Engineer: The target is an ester cyclase from Actinomycetes.

Target sequence: MRRYTRPAAVVTALGALSLAAFGTGAAAGTADRTTGSDSPSRVTAESVSWNHGTAQVNKRIMERYTSEYLPGRDPALASKFVSPDIVVHSGGQTWQGRDTYLGIVAANLKAFPDLKWTVQDMRAEGDTVAVRYTMTGTHEGPFAGVEATGKAIRSESMAFYRLSHGKIVEERAQLDMLGILRQMGAVPTA

Starting minibinder sequence: MKISIKIFKLIVFIIIFFLFKKLKKIFKEIKKAVKRGNANKGFKLMNKFEKLQSELKEEFKKLFKS

Modelled complex:
């Protein structure tokens, strides 16, 4: 049987899209060094500063998330940024709860122990913050049904975060999974 | 029913190909929306993208059920 990729690997790759995308990475490189003079951490839903001010506060929170939490991914810090009731969407699947979120993070680190998410762009609008990441890592554990290949990968990722009361309550994320699988040699380049 | 199974899987494969093309197109639109600062539009397009991914996954499962 002469195949470049077995059908099971492709099915697993599609299922694992959600795991990789939700690995919500990124070494914090805050490209935007806006040092707002907002000293109080308090954010109120009734803020008179309207959608523009809310977006700026939410962007600041996400800058801290990407700089303080994502590099080390210390579970003790997750409660600072992530709602216990977080809903995570990716790959057509939905996961509920902060513990599930943390399990996804841990699984991604097993597959790519040097996983790094570099922020390339961050845009905020109302209660939503969009972040574009470059994901890098070395494939050193099982990922998407593919055993470790030792190959370095680089991929674009996009995540959308909805915030409420200063915490992430919803995430929608995607990773270029087909591109990652090609870099690992798991699917044909054509 | 062997011929029916082959025709069925051919149809599933065609649907999978179409879904991949559609997913690629929508992802480009998501990147455009984010680049323009339209995070809410990007969020909605991502939801649409995810629904199509789910459809793709279901179609792909049909290739391995027998």
């Amino acid at each position: 049987m002469r195949r470049y990729t077995r059908p099971a690997a492709v099915v697993t790759a599609l299922g694992a899209l959600s795991l990789a995308a939700f690995g919500t990475g990124a070494a914090a490189g805050t490209a935007d060094r806006t040092t707002g003079s907002d000293s109080p951490s308090r954010v109120t839903a009734e803020s008179v500063s309207w959608n523009h001010g809310t977006a700026q506060v939410n962007k600041r929170i996400m800058e801290r998330y990407t700089s303080e939490y994502l590099p080390g991914r210390d579970p003790a810090l997750a409660s600072k940024f992530v709602s216990p009731d977080i809903v995570v969407h990716s790959g057509g699947q939905t996961w509920q709860g902060r513990d599930t979120y943390l399990g996804i993070v841990a699984a991604n680190l097993k597959a790519f122990p040097d996983l790094k998410w570099t922020v390339q762009d961050m845009r905020a609008e109302g209660d939503t913050v969009a972040v574009r990441y470059t994901m890098t890592g070395t494939h050193e554990g099982p990922f998407a049904g593919v055993e470790a290949t030792g190959k370095a990968i680089r991929s674009e990722s996009m995540a959308f975060y909805r915030l409420s009361h200063g915490k992430i309550v919803e995430e929608r994320a995607q990773l270029d999974m087909l591109g990652i699988l090609r870099q690992m040699g798991a699917v044909p380049t054509a | 029913m062997k011929i029916s199974i082959k025709i069925f899987k051919l149809i599933v494969f065609i649907i999978i190909f179409f879904l991949f093309k559609k997913l690629k197109k929508i992802f480009k639109e998501i990147k455009k929306a984010v680049k323009r600062g339209n995070a809410n539009k990007g969020f909605k397009l991502m939801n649409k993208f995810e629904k199509l991914q789910s459809e793709l996954k279901e179609e792909f499962k049909k290739l391995f059920k027998s």

Analyst: All structures and binding effects discussed here are computed predictions rather than experimental measurements.

Engineer: Phe64, near the end of the binder's second helix, rests against the target's Val11. What does phenylalanine 64 to alanine do?

Analyst: It is predicted to be neutral, so the starting design remains the parent, the design each edit is made on. Ala64 has no lasting contact with the target, which suggests that the ring's contact with Val11 contributes little.

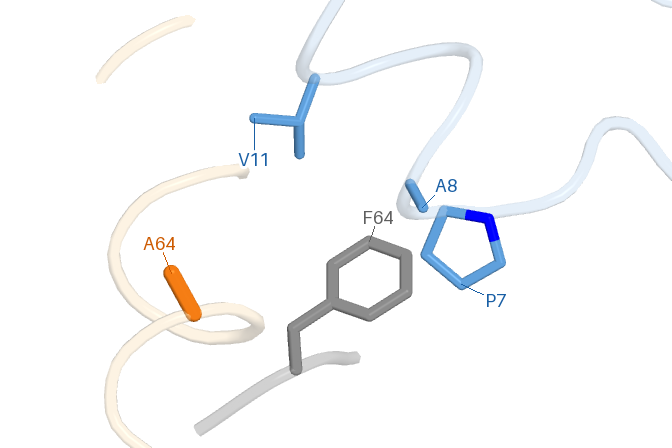
Phenylalanine 64 to alanine, with the old side chain in gray, the new one in orange, and target Pro7, Ala8 and Val11 in blue. Each close-up shows one of several predicted models, with close polar atoms joined by dashes; the discussion ignores those that don't recur across predictions.

Engineer: On the same helix, Glu50 lies against the target's Arg172 and forms a salt bridge with it. What about glutamate 50 to aspartate?

Analyst: That edit is predicted to be deleterious and is dropped. The variant cannot be placed reliably on the target. Aspartate keeps the charge but is a carbon shorter, so the salt bridge probably needs glutamate's reach.

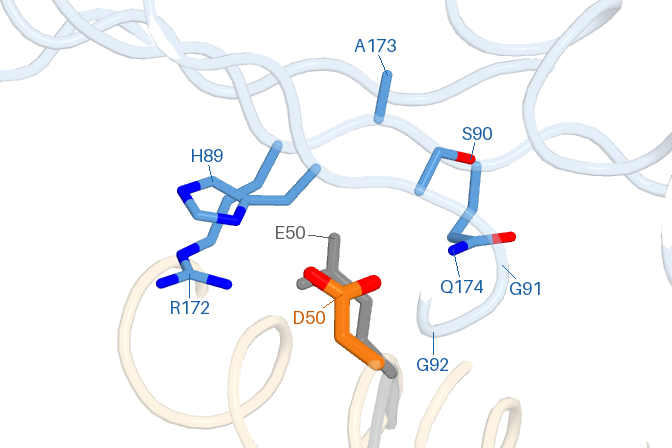
Glutamate 50 to aspartate, laid onto the parent's pose, near target His89, Arg172 and Gln174.

Engineer: Phe60, also on helix 2, touches the target's Val10 and Leu14. How does phenylalanine 60 to tyrosine fare?

Analyst: The prediction is neutral, and the parent stands. Tyr60 still meets target Leu14 and trades Val10 for Val11. Either aromatic ring seems to suit this hydrophobic helix, with no evident gain from the hydroxyl.

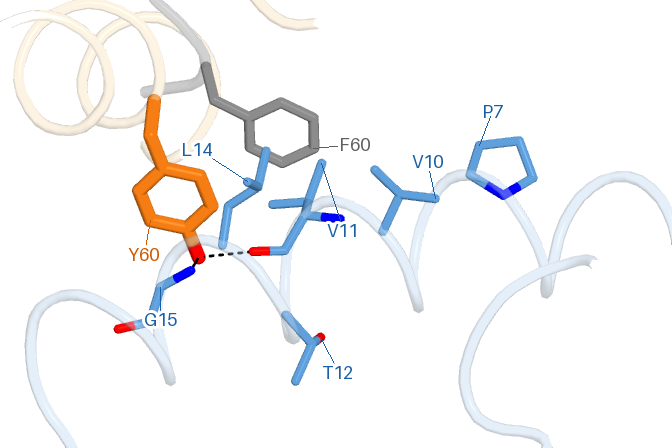
Phenylalanine 60 to tyrosine, beside target Val10, Val11 and Leu14.

Engineer: In the binder's first helix, Val34 sits against Ala130, Met158 and Phe160 on the target's strands. What happens with valine 34 to threonine?

Analyst: This variant is predicted to be neutral and is not carried forward. Thr34 keeps only the contact with Met158. Threonine shares valine's size and branched shape, which may be why its polar hydroxyl is tolerated.

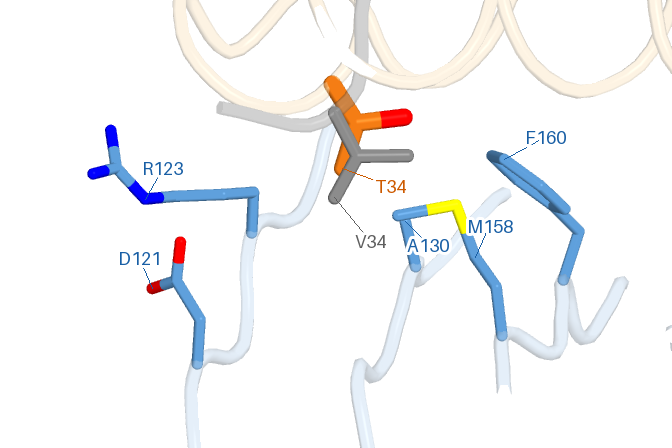
Valine 34 to threonine, with target Ala130, Met158 and Phe160.

Engineer: Back at Phe60, whose ring meets the target's Val10 and Leu14, what comes of phenylalanine 60 to valine?

Analyst: A neutral effect is predicted, so Phe60 stays. Val60 still reaches target Leu14. Taken with the tyrosine variant, this suggests that the position accepts side chains of quite different sizes that offer Leu14 some nonpolar surface.

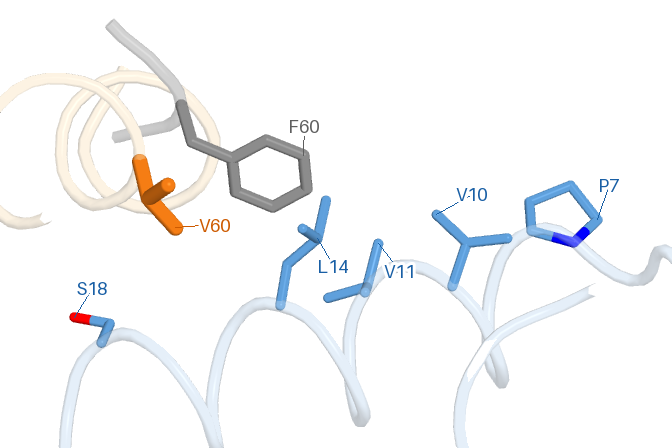
Phenylalanine 60 to valine, near target Val10, Val11 and Leu14.

Engineer: Lys31 on helix 1 makes a salt bridge with the target's Glu156 and lies along its Met158. What does lysine 31 to leucine give?

Analyst: It is predicted to be deleterious, and the parent keeps lysine. No dependable binding arrangement emerges. Leucine could offer Met158 a hydrophobic surface but cannot pair with Glu156, so losing the salt bridge is the likely cost.

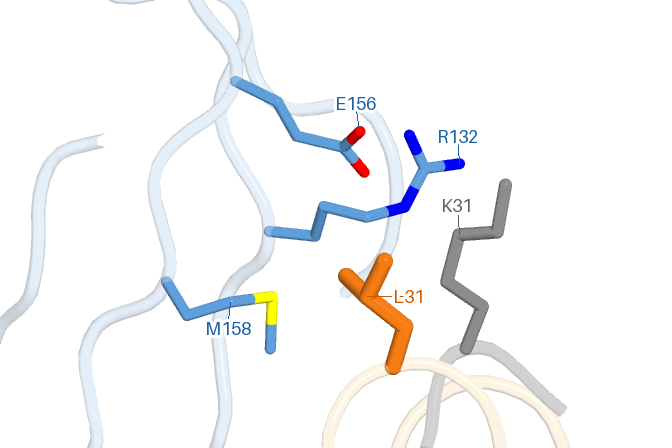
Lysine 31 to leucine, with target Arg132, Glu156 and Met158.

Engineer: Its neighbour Ile30 nestles against the target's Met158 and Phe160. How about isoleucine 30 to leucine?

Analyst: The edit is predicted to be deleterious and is set aside. The variant's placement is too uncertain to read contacts from. These residues have the same atoms but branch at different carbons, so the patch appears to select for shape as well as hydrophobicity.

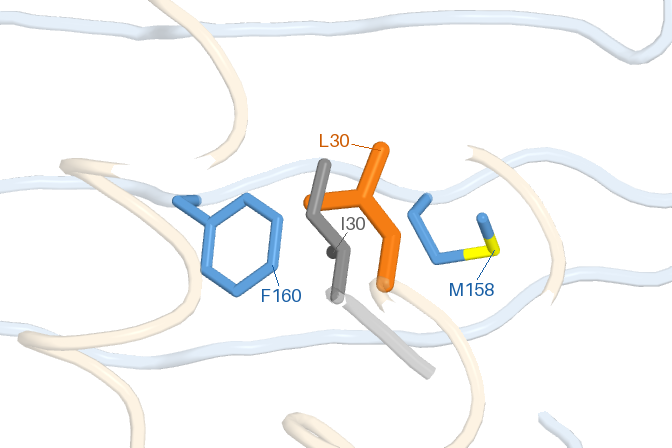
Isoleucine 30 to leucine, beside target Met158 and Phe160.

Engineer: Gln53 on helix 2 hydrogen-bonds to the target's Gln174. What follows from glutamine 53 to alanine?

Analyst: A deleterious effect is predicted, leaving the parent as it is. The binder has no well-defined position on the target. Alanine's methyl group cannot make the hydrogen bond, which may help to hold this helix in place.

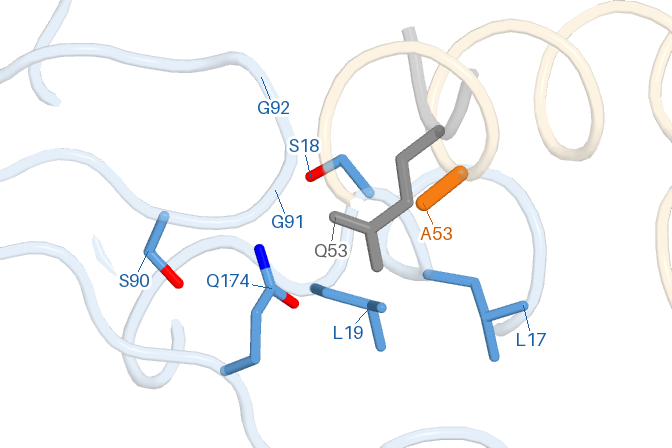
Glutamine 53 to alanine, near target Gly91, Gly92 and Gln174.

Engineer: And glutamine 53 to aspartate, replacing that same partner of the target's Gln174?

Analyst: This is also predicted to be deleterious, so Gln53 remains. Again the bound arrangement is uncertain. Aspartate is polar, but it is shorter, charged and unable to donate a side-chain hydrogen bond. Both variants point to a need for glutamine's length, its neutral amide, or the two together.

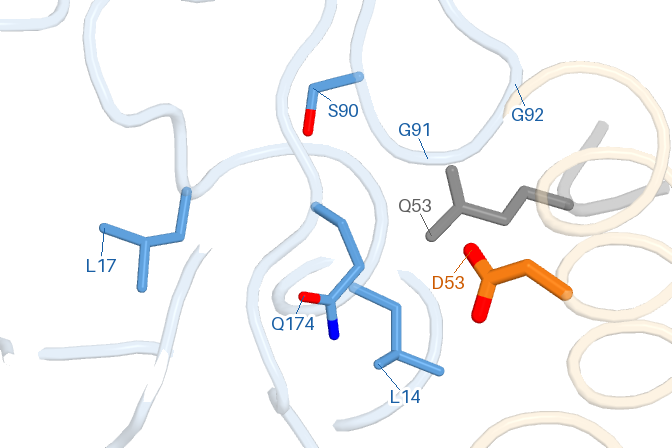
Glutamine 53 to aspartate, with target Gly91, Gly92 and Gln174.

Engineer: Asn47 on helix 2 touches the target's Arg172 and hydrogen-bonds to it. What is the effect of asparagine 47 to lysine?

Analyst: It is predicted to be strongly beneficial, and this variant becomes the parent. Lys47 still lies against Arg172, but the hydrogen bond is gone and their positive charges sit close together, so the local contacts do not explain the gain.

Elsewhere, binder Phe20 now meets target Leu14, binder Lys31 meets target Arg132, and binder Val34 gains a backbone hydrogen bond to target Arg123. Binder Ala39 loses its backbone bond to target Glu125. The benefit may come from a better fit across the wider interface.

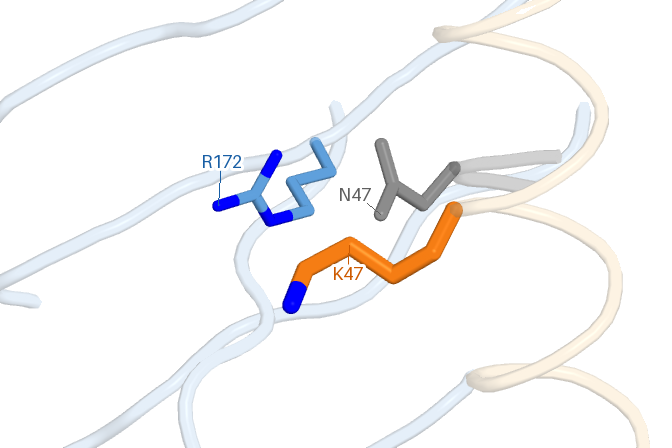
Asparagine 47 to lysine, beside target Arg172.

Engineer: In this parent, Lys61 on helix 2 makes no consistent contact with the target. What about lysine 61 to phenylalanine?

Analyst: The variant is predicted to be deleterious and is not kept. Phe61 finds no regular partner either, while binder Phe20 loses touch with target Leu14. Any effect is probably indirect, and the contacts do not show how it arises.

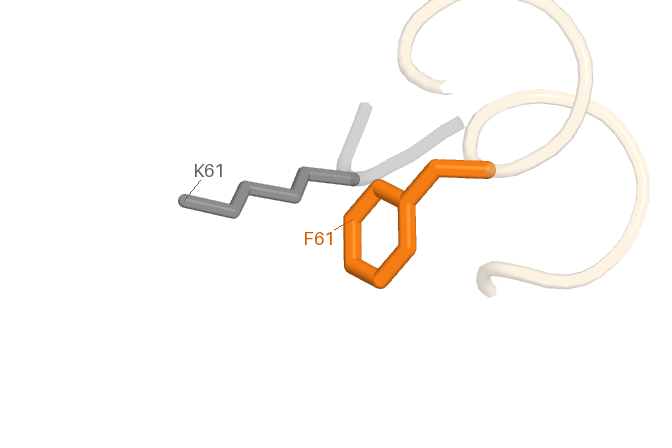
Lysine 61 to phenylalanine, with no target residue close enough to be drawn.

Engineer: Lys44, earlier in helix 2, also lacks a stable target contact. How does lysine 44 to arginine turn out?

Analyst: The prediction is deleterious, so lysine stays. Arg44 forms no persistent contact, yet the binder shifts on the target. Its Phe60 picks up target Val10, and its Gln53 stops resting against target Gly92. That shift may be the cost, though the contacts leave its cause unexplained.

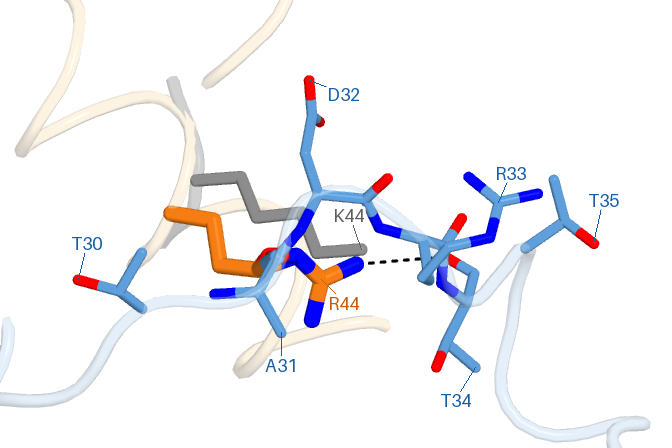
Lysine 44 to arginine, with the target stretch from Thr30 to Thr35.

Engineer: Phe27 on helix 1 lies across the target's Glu156, Met158, Gln174 and Leu175. What does phenylalanine 27 to histidine do?

Analyst: It is predicted to be deleterious, and the parent is unchanged. His27 hydrogen-bonds to Gln174 but gives up the broad packing, and the binder moves. Its Phe20, Lys31 and Val34 lose the contacts that arrived with Lys47. Its Ala39 regains the backbone bond to target Glu125, and both Ala39 and Asn40 engage target Thr128. The smaller, more polar ring probably cannot cover this surface as phenylalanine does.

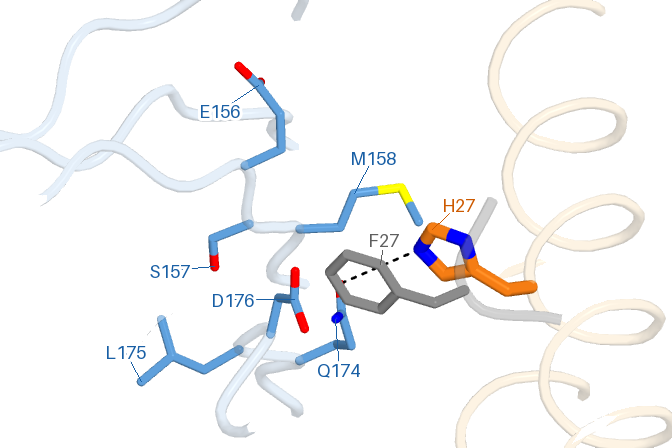
Phenylalanine 27 to histidine, with target Glu156, Met158, Gln174 and Leu175.

Engineer: The parent's Val34 touches target Ala130, Met158 and Phe160, and has that backbone bond to Arg123. What comes of valine 34 to isoleucine?

Analyst: This edit is predicted to be beneficial and joins Lys47 in the parent. Ile34 keeps all those contacts, and binder Phe20 now also reaches target Leu17. Isoleucine branches next to the backbone, as valine and threonine do, but its extra carbon may fill the hydrophobic patch more fully.

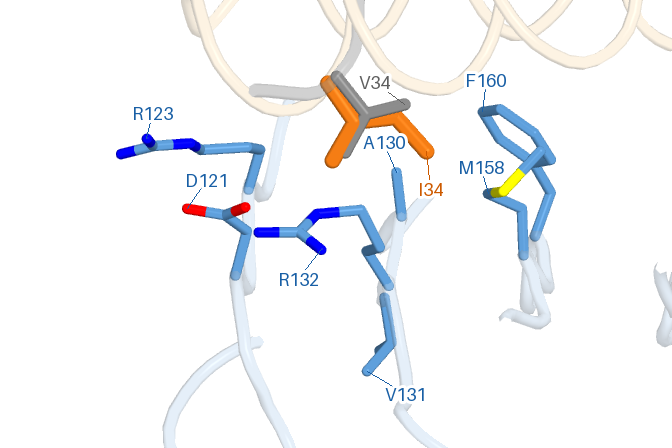
Valine 34 to isoleucine, near target Arg123, Ala130, Met158 and Phe160.

Engineer: With Ile34 in place, the binder's Lys61 still has no lasting target contact. What does lysine 61 to phenylalanine do on this parent?

Analyst: Here it is predicted to be neutral, and it is not adopted. Phe61 again has no settled partner. Binder Phe13 gains a contact with target Pro7, while binder Met46 loses one with target Met158. The edit's effect seems to depend on the rest of the binder, but it helps neither parent.

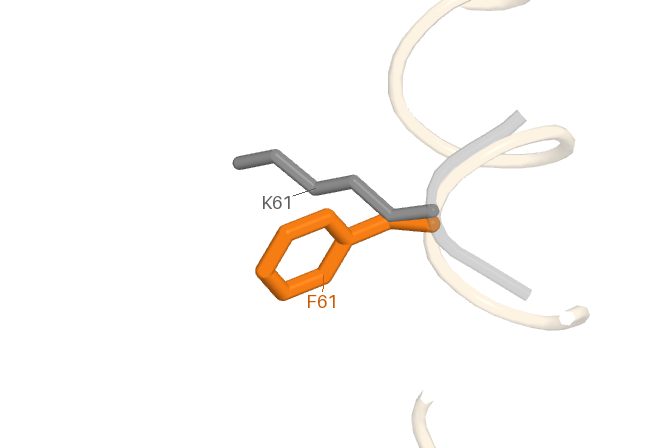
Lysine 61 to phenylalanine, with no target residue near enough to appear.

Engineer: Which design is best overall?

Analyst: The one combining asparagine 47 to lysine with valine 34 to isoleucine. Together they are predicted to be strongly beneficial relative to the start, and the interface is modelled with confidence.

Final sequence: MKISIKIFKLIVFIIIFFLFKKLKKIFKEIKKAIKRGNANKGFKLMKKFEKLQSELKEEFKKLFKS

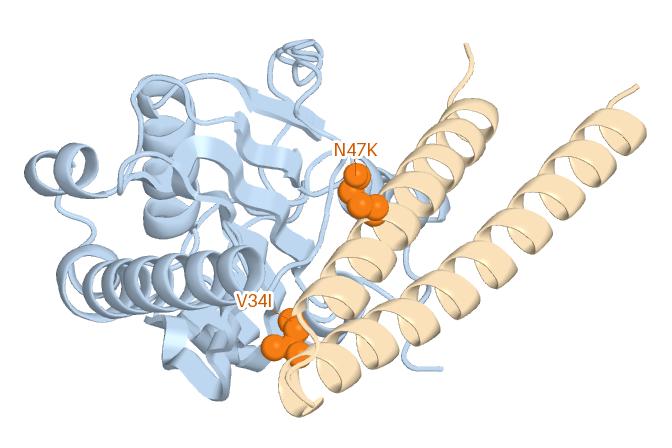
The whole final complex, with the target in pale blue, the binder in pale orange, and the edited side chains Ile34 and Lys47 as orange spheres.

Engineer: What does this target want from a binder?

Analyst: On helix 1, the predictions favor well-shaped hydrophobic side chains over the target's strands around Met158 and Phe160: phenylalanine at 27 and isoleucine at both 30 and 34. Beside them, they favor Lys31 pairing with target Glu156.

On helix 2, they favor long polar side chains: Glu50 for target Arg172, Gln53 for target Gln174 and Gly92, and lysine over asparagine at 47 despite the nearby positive charge. Binder Asn40, Phe43, Met46 and Phe49 also line the interface, and Phe20 gains contacts with both beneficial edits, but no variant tests these positions. The binder's tail looks more forgiving, accepting tyrosine or valine at 60 and alanine at 64.

The predictions argue against shortening residues 50 or 53, leucine at 30 or 31, and histidine at 27. They also give no support to arginine at 44 or phenylalanine at 61, where an edit can carry a cost even without a lasting contact with the target.